# Side-chain swaps in a nanobody against Cas2

The target was the CRISPR-associated endonuclease Cas2 from Acidithiobacillaceae.

Target sequence: MSRLWMICYDINDSRRRRAIEQELQRYGDRVQKSVFECLLNPEQLRALRTNLLLFLDQEHDSIRYYPLCKRCQDKVCWQGIGNRPDTAEWHIM

Starting nanobody, numbered sequentially along the chain: QVQLQESGGGLVQAGGSLRLSCAASGSTFIIDVMGWYRQAPGKEREQVAGILSTGRTRYADSVKGRFTISRDNDTVYLQMNSLKPEDTAVYYCAAASVDETNPNRNYYYWGQGTQVTVSS

Here is the predicted structure of the unmutated complex.
Amino acid sequence: MSRLWMICYDINDSRRRRAIEQELQRYGDRVQKSVFECLLNPEQLRALRTNLLLFLDQEHDSIRYYPLCKRCQDKVCWQGIGNRPDTAEWHIM
Amino acid sequence: QVQLQESGGGLVQAGGSLRLSCAASGSTFIIDVMGWYRQAPGKEREQVAGILSTGRTRYADSVKGRFTISRDNDTVYLQMNSLKPEDTAVYYCAAASVDETNPNRNYYYWGQGTQVTVSS
């Protein structure tokens, strides 16, 4: 079962940041400079977390994973440039 | 607890080769990432290479084409060819795993380090 994740990061090195962003782009959309929204099932979340360990510097970098329940997804608000979270699963068919 | 035992360091002339090994023991789970870091005197520790349990690898730009990381279960190897004096450092084995059953953390482990010295 998939869930929308808001993934926020602070990566101090440009090479590591690009690698991490490329990994995140495989699973979701950038919605802010350092924020992705990714629709992930538990296996995909494990794979993403595992792959990011290859690039993260545990002493200088941080990344946070915030799960959004379905009800919370529908209540996301934005101001300025933006759009509601993409939670379509129709590609899974 | 996971214990990392490094071997293979030493003194070598420039242009030479060394092979580092690191065996992990005591793990009750698959170690997701193994790799090598190095620290020269007066410098920050830097990642040299890493390898996932899936076989995916990463190298520092300074060692690409000269170093090869490989892995057999919970043992990781670093083949270091065409060594240069600037490769002189203490090399640390590192291991990490995500934890799905303990919400507090990923697991991170470090070896004690092995000296590599490349003479000109």

All structures and binding effects here were computed, so experiments might show something different.

## Leucine 52 to tyrosine

Leu52, in the binder's CDR2 loop, rested against target Thr50, Asn51 and Leu54. The tyrosine variant was predicted to associate far less readily than its parent, the starting nanobody, and was dropped. It could not be placed reliably on the target, so its contacts were unknown. The aromatic ring was plausibly too large for the site.

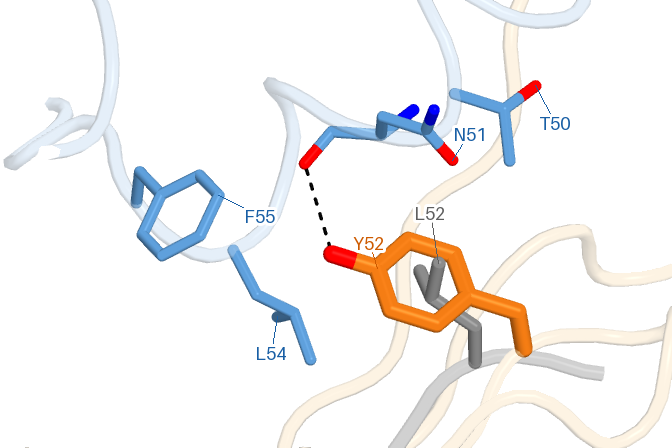
Leucine 52 to tyrosine, with the old side chain gray, the new one orange, and target Thr50, Asn51, Leu54 and Phe55 blue. Only one of the repeated predictions is pictured each time, with dashes for its possible hydrogen bonds; some don't hold up in repeat predictions, and the text doesn't count them.

## Arginine 58 to asparagine

Binder Arg58, also in CDR2, lay against target Leu54 and Phe55. With asparagine there, predicted affinity was raised, and this variant became the parent. Asn58 touched the same residues, so the contacts did not explain the gain. A short, neutral side chain may have been easier to accommodate beside this hydrophobic patch than a long, charged one.

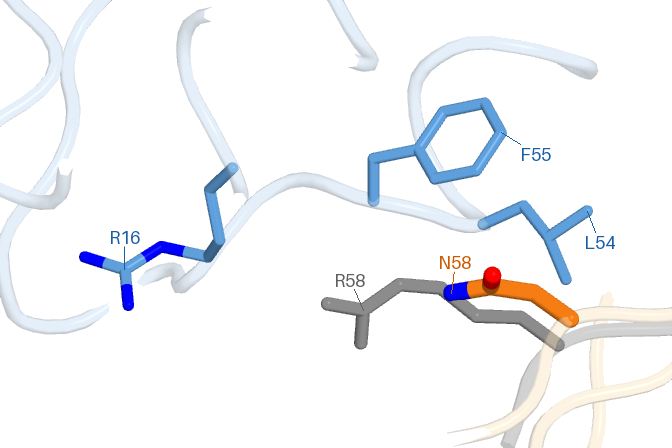
Arginine 58 to asparagine, with target Arg16, Leu54 and Phe55.

## Isoleucine 51 to valine

Ile51 in the binder's CDR2 only grazed target Leu54. The valine variant was computed to be about equivalent to the parent, which was retained. Val51 made the same marginal contact, suggesting that the deleted carbon had contributed little.

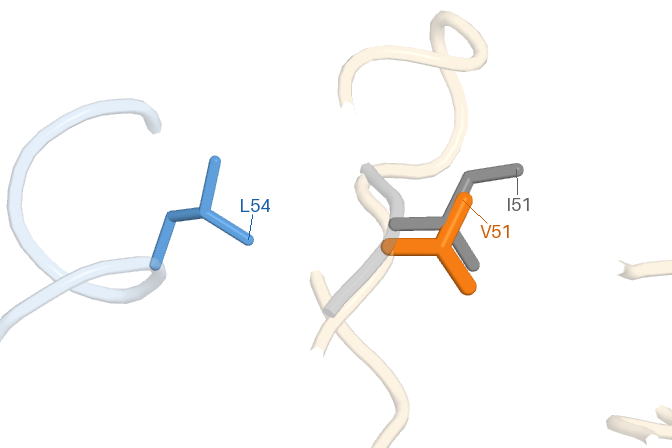
Isoleucine 51 to valine, with target Leu54.

## Aspartate 99 to glycine

Asp99, in the binder's CDR3 loop, made only glancing contact with target Arg49. On a swap to glycine, affinity was expected to increase, and the variant became the new parent.

The backbone of Gly99 formed a hydrogen bond to Arg49, while binder Glu100 lost its packing and salt bridge with target Arg46. Glycine permits backbone angles that other residues disfavor, and it may have let the loop settle into a shape worth more than the lost ion pair.

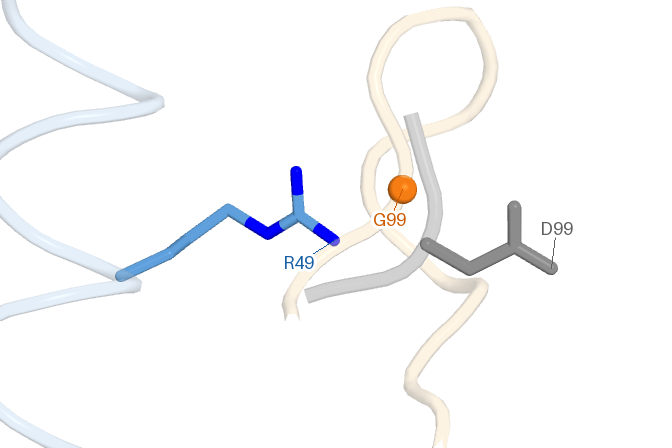
Aspartate 99 to glycine, with target Arg49.

## Serine 53 to isoleucine

Binder Ser53, in CDR2, had no consistent contact with the target. After a swap to isoleucine, the modelled complex stayed about as strong as before, and the parent was unchanged. Ile53 found no steady partner either, so its added hydrophobic surface probably had nothing to cover.

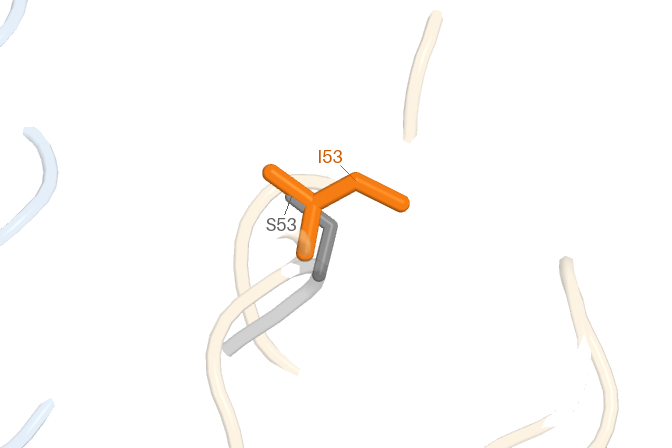
Serine 53 to isoleucine, with no target residue near enough to be drawn.

## Aspartate 32 to leucine

In the parent, Asp32 of CDR1 formed a salt bridge with target Arg46 and touched Thr50. The leucine form was predicted to grip the target less tightly and was set aside.

Leu32 reached target Thr50 and Leu53 but could not form the salt bridge, and binder Val98 lost its contacts with target Arg46, Arg49 and Leu53. The new hydrophobic contact apparently did not repay the lost charge and the disturbance to CDR3.

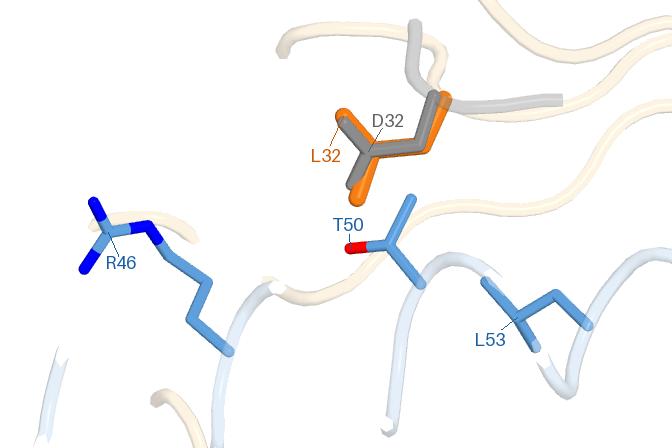
Aspartate 32 to leucine, with target Arg46, Thr50 and Leu53.

## Valine 33 to phenylalanine

Val33 in the binder's CDR1 sat against target Leu53 and Leu54. The phenylalanine variant was predicted to associate more readily than the parent and took its place.

Phe33 kept both leucine contacts, and binder Ala96 now also met target Leu53. The larger ring probably filled the space over these helical leucines more completely, shielding more nonpolar surface from water.

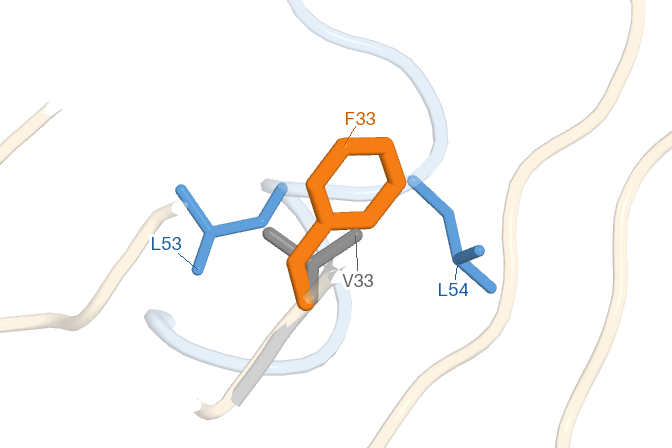
Valine 33 to phenylalanine, with target Leu53 and Leu54.

## Valine 98 to tyrosine

Binder Val98, in CDR3, nestled among target Arg46, Arg49 and Leu53. With tyrosine there, computed affinity was lowered relative to the parent, so valine stayed.

Tyr98 touched Arg49 and Leu53 but not Arg46. The backbone hydrogen bond from binder Gly99 to Arg49 disappeared, as did the contact between binder Tyr108 and Leu53. The bulky ring seems to have pushed neighboring parts of the loop out of position.

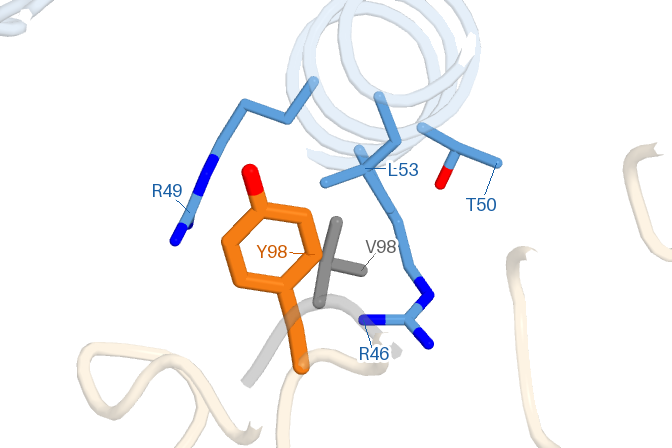
Valine 98 to tyrosine, with target Arg46, Arg49, Thr50 and Leu53.

## Tyrosine 108 to tryptophan

Tyr108 in the binder's CDR3 leaned on target Leu53 and Gln58. Set against the parent, the tryptophan variant was predicted to be roughly equivalent and was not adopted. Trp108 preserved both contacts and added a hydrogen bond to Gln58. Such a bond may bring little net benefit when it merely replaces bonds to water.

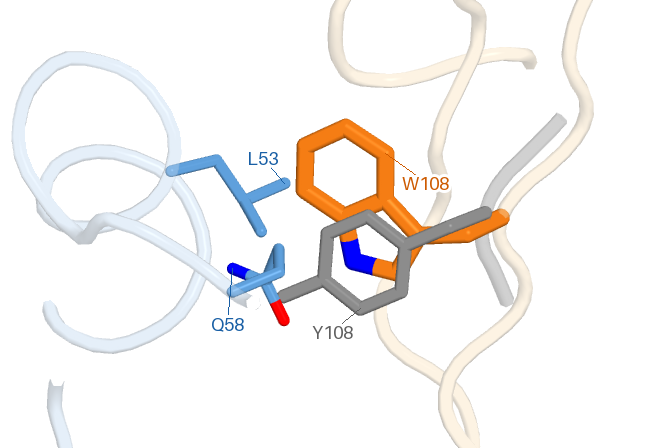
Tyrosine 108 to tryptophan, with target Leu53 and Gln58.

## Leucine 52 to valine

Binder Leu52 still spanned target Thr50, Asn51 and Leu54. On a swap to valine, affinity was expected to decrease, and the parent was kept.

Val52 touched Thr50 and Leu54 but no longer Asn51. Binder Thr54 gained a hydrogen bond to target Asn51, while binder Arg56 lost its own bond to that residue and its contact with target Leu54. Leucine's extra reach probably both filled the site and helped position Arg56.

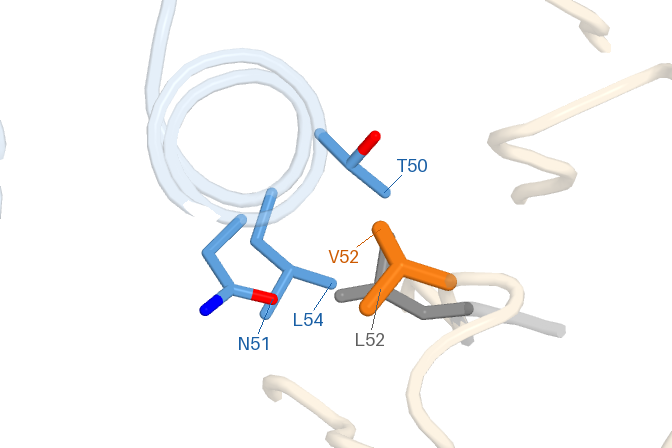
Leucine 52 to valine, with target Thr50, Asn51 and Leu54.

## Leucine 52 to asparagine

The same binder leucine, lying across target Thr50, Asn51 and Leu54, was exchanged for asparagine, which is similar in shape but polar. Owing to this swap, the modelled complex weakened, and leucine was retained.

Asn52 contacted Thr50 and Leu54 and hydrogen-bonded to Asn51, but binder Arg56 again lost its hold on Asn51 and Leu54. The amide appeared to trade one hydrogen bond for another while offering poorer nonpolar packing.

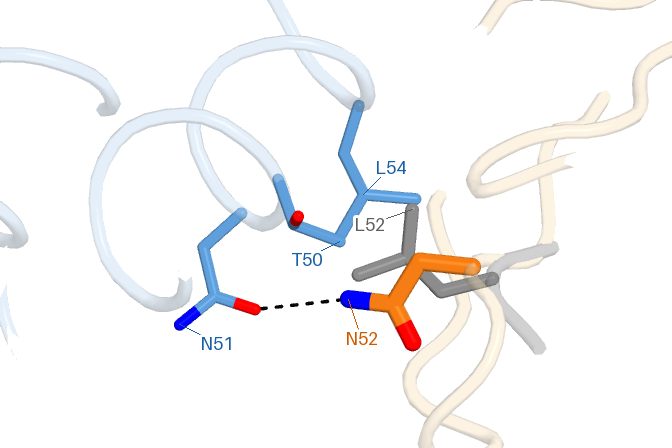
Leucine 52 to asparagine, with target Thr50, Asn51 and Leu54.

## Glutamate 100 to glutamine

In the current parent, Glu100 of CDR3 had no lasting target contact. The glutamine variant was predicted to associate about as readily and was not carried forward.

Gln100 brushed target Arg46, and the backbone of binder Val98 gained a hydrogen bond to that arginine, while binder Gly99 lost its bond to target Arg49. These changes may have cancelled, and the negative charge seemed dispensable.

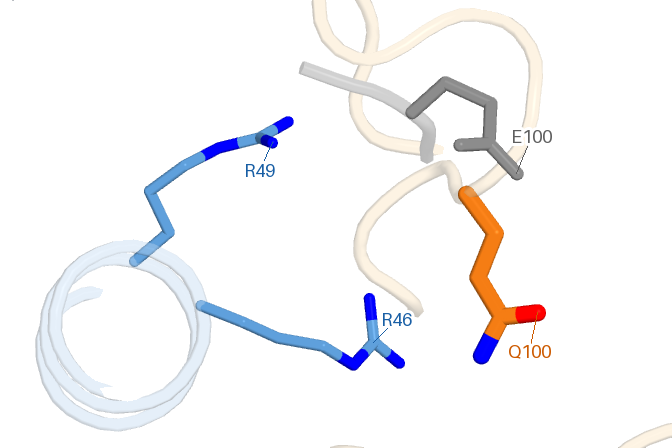
Glutamate 100 to glutamine, with target Arg46 and Arg49.

## Arginine 105 to lysine

Binder Arg105, in CDR3, made a backbone hydrogen bond to target Arg49. With lysine there, predicted affinity was neither clearly raised nor lowered, and the parent stood. Lys105 kept the positive charge but only skimmed Arg49, which suggested that this hydrogen bond was a minor contributor.

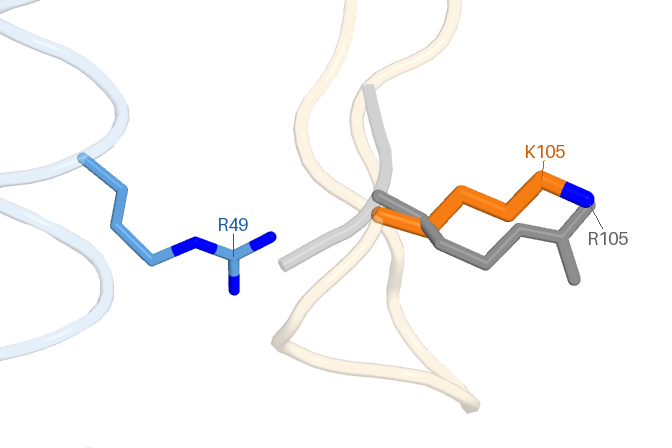
Arginine 105 to lysine, with target Arg49.

## Leucine 52 to proline

Binder Leu52, in contact with target Thr50, Asn51 and Leu54, was next replaced by proline. Compared with the parent, this variant was computed to bind far worse and was discarded.

The nanobody shifted on the target, leaving Pro52 against target Ala47. Binder Arg56 lost its hydrogen bond to target Asn51, and binder Asn58 and Ala96 parted from target Phe55 and Leu53, respectively. Proline restricts the backbone and lacks an amide hydrogen, so it may have distorted CDR2 as well as removing leucine's contacts.

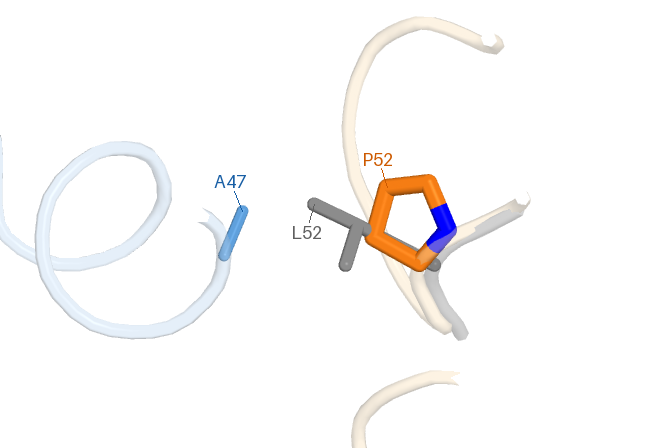
Leucine 52 to proline, with the old binder laid onto the new pose and target Ala47 drawn.

## Arginine 56 to glutamine

Arg56 in the binder's CDR2 formed a salt bridge with target Glu23, hydrogen-bonded to Asn51 and lay along Leu54 and Phe55, though it also sat near the like charge of target Arg26. The glutamine form was predicted to grip less tightly than the parent, so arginine remained.

Gln56 scarcely reached Asn51 and Leu54, while binder Val98 gained a contact with target Thr50. Arginine's length and charge pairing probably outweighed any repulsion from Arg26.

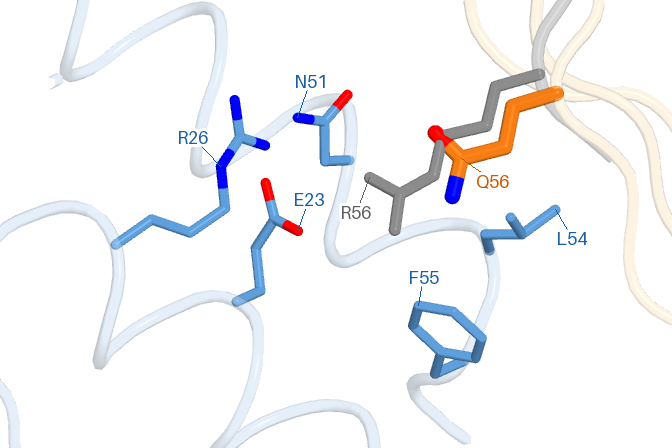
Arginine 56 to glutamine, with target Glu23, Arg26, Asn51, Leu54 and Phe55.

## Glutamate 100 to aspartate

Binder Glu100 still lacked a steady partner on the target. On shortening it to aspartate, affinity was expected to stay about level, and the parent was retained.

Asp100 was similarly unengaged. Elsewhere, binder Trp110 gained a hydrogen bond to target Glu59, and binder Tyr108 lost contact with target Leu53, changes that perhaps offset each other.

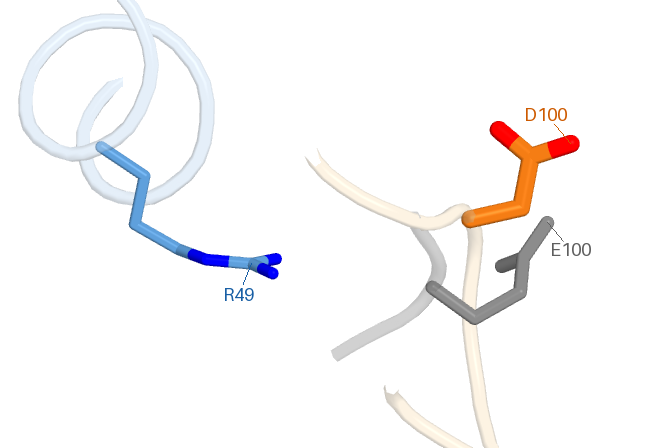
Glutamate 100 to aspartate, with target Arg49.

## Isoleucine 51 to glutamine

Binder Ile51, in faint contact with target Leu54, was swapped for glutamine. The modelled complex held about as well as before, and the swap was not kept. Gln51 touched Leu54 just as lightly. As with valine, the side chain probably contributed too little to the interface to matter.

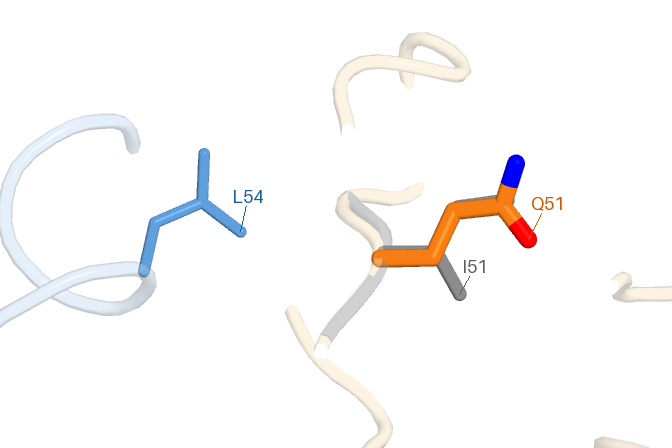
Isoleucine 51 to glutamine, with target Leu54.

## The resulting nanobody

The best design carried three swaps: arginine 58 to asparagine, aspartate 99 to glycine and valine 33 to phenylalanine. It was predicted to bind far better than the starting nanobody, and its interface was modelled with confidence.

Final sequence: QVQLQESGGGLVQAGGSLRLSCAASGSTFIIDFMGWYRQAPGKEREQVAGILSTGRTNYADSVKGRFTISRDNDTVYLQMNSLKPEDTAVYYCAAASVGETNPNRNYYYWGQGTQVTVSS

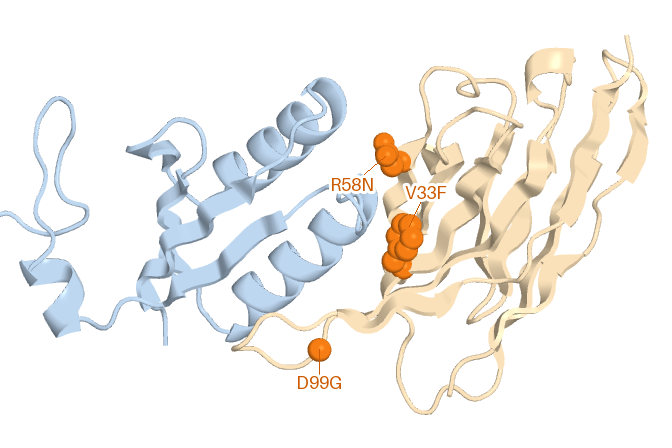
The final complex, with the target pale blue, the binder pale orange and the side chains that differ from the start as orange spheres.

## What this target wants from a binder

The predictions favored close hydrophobic cover of the target's helical surface around Leu53 and Leu54, with size matched to each binder position. Phenylalanine improved on valine at 33, and tyrosine and tryptophan served about equally at 108. At 52, leucine outperformed every replacement tried, whether shorter, polar, aromatic or rigid.

Around that patch, they favored arginine at binder position 56, reaching target Glu23 and Asn51, but neutral asparagine over arginine at 58. Facing target Arg46 and Arg49, the preferred binder residues were an acidic Asp32, a compact Val98 and a flexible Gly99. Framework residues Gln47 and Asp61 also engaged the target, at the Leu54 backbone and Arg15 respectively, but were never varied.

The swaps tried at binder positions 51, 53, 100 and 105 made little predicted difference. The changes to avoid were tyrosine or proline at 52 above all, followed by valine or asparagine there, leucine at 32, glutamine at 56 and tyrosine at 98. Several of these gained a contact while breaking others, so the predictions favored judging each swap by its effect on the whole interface.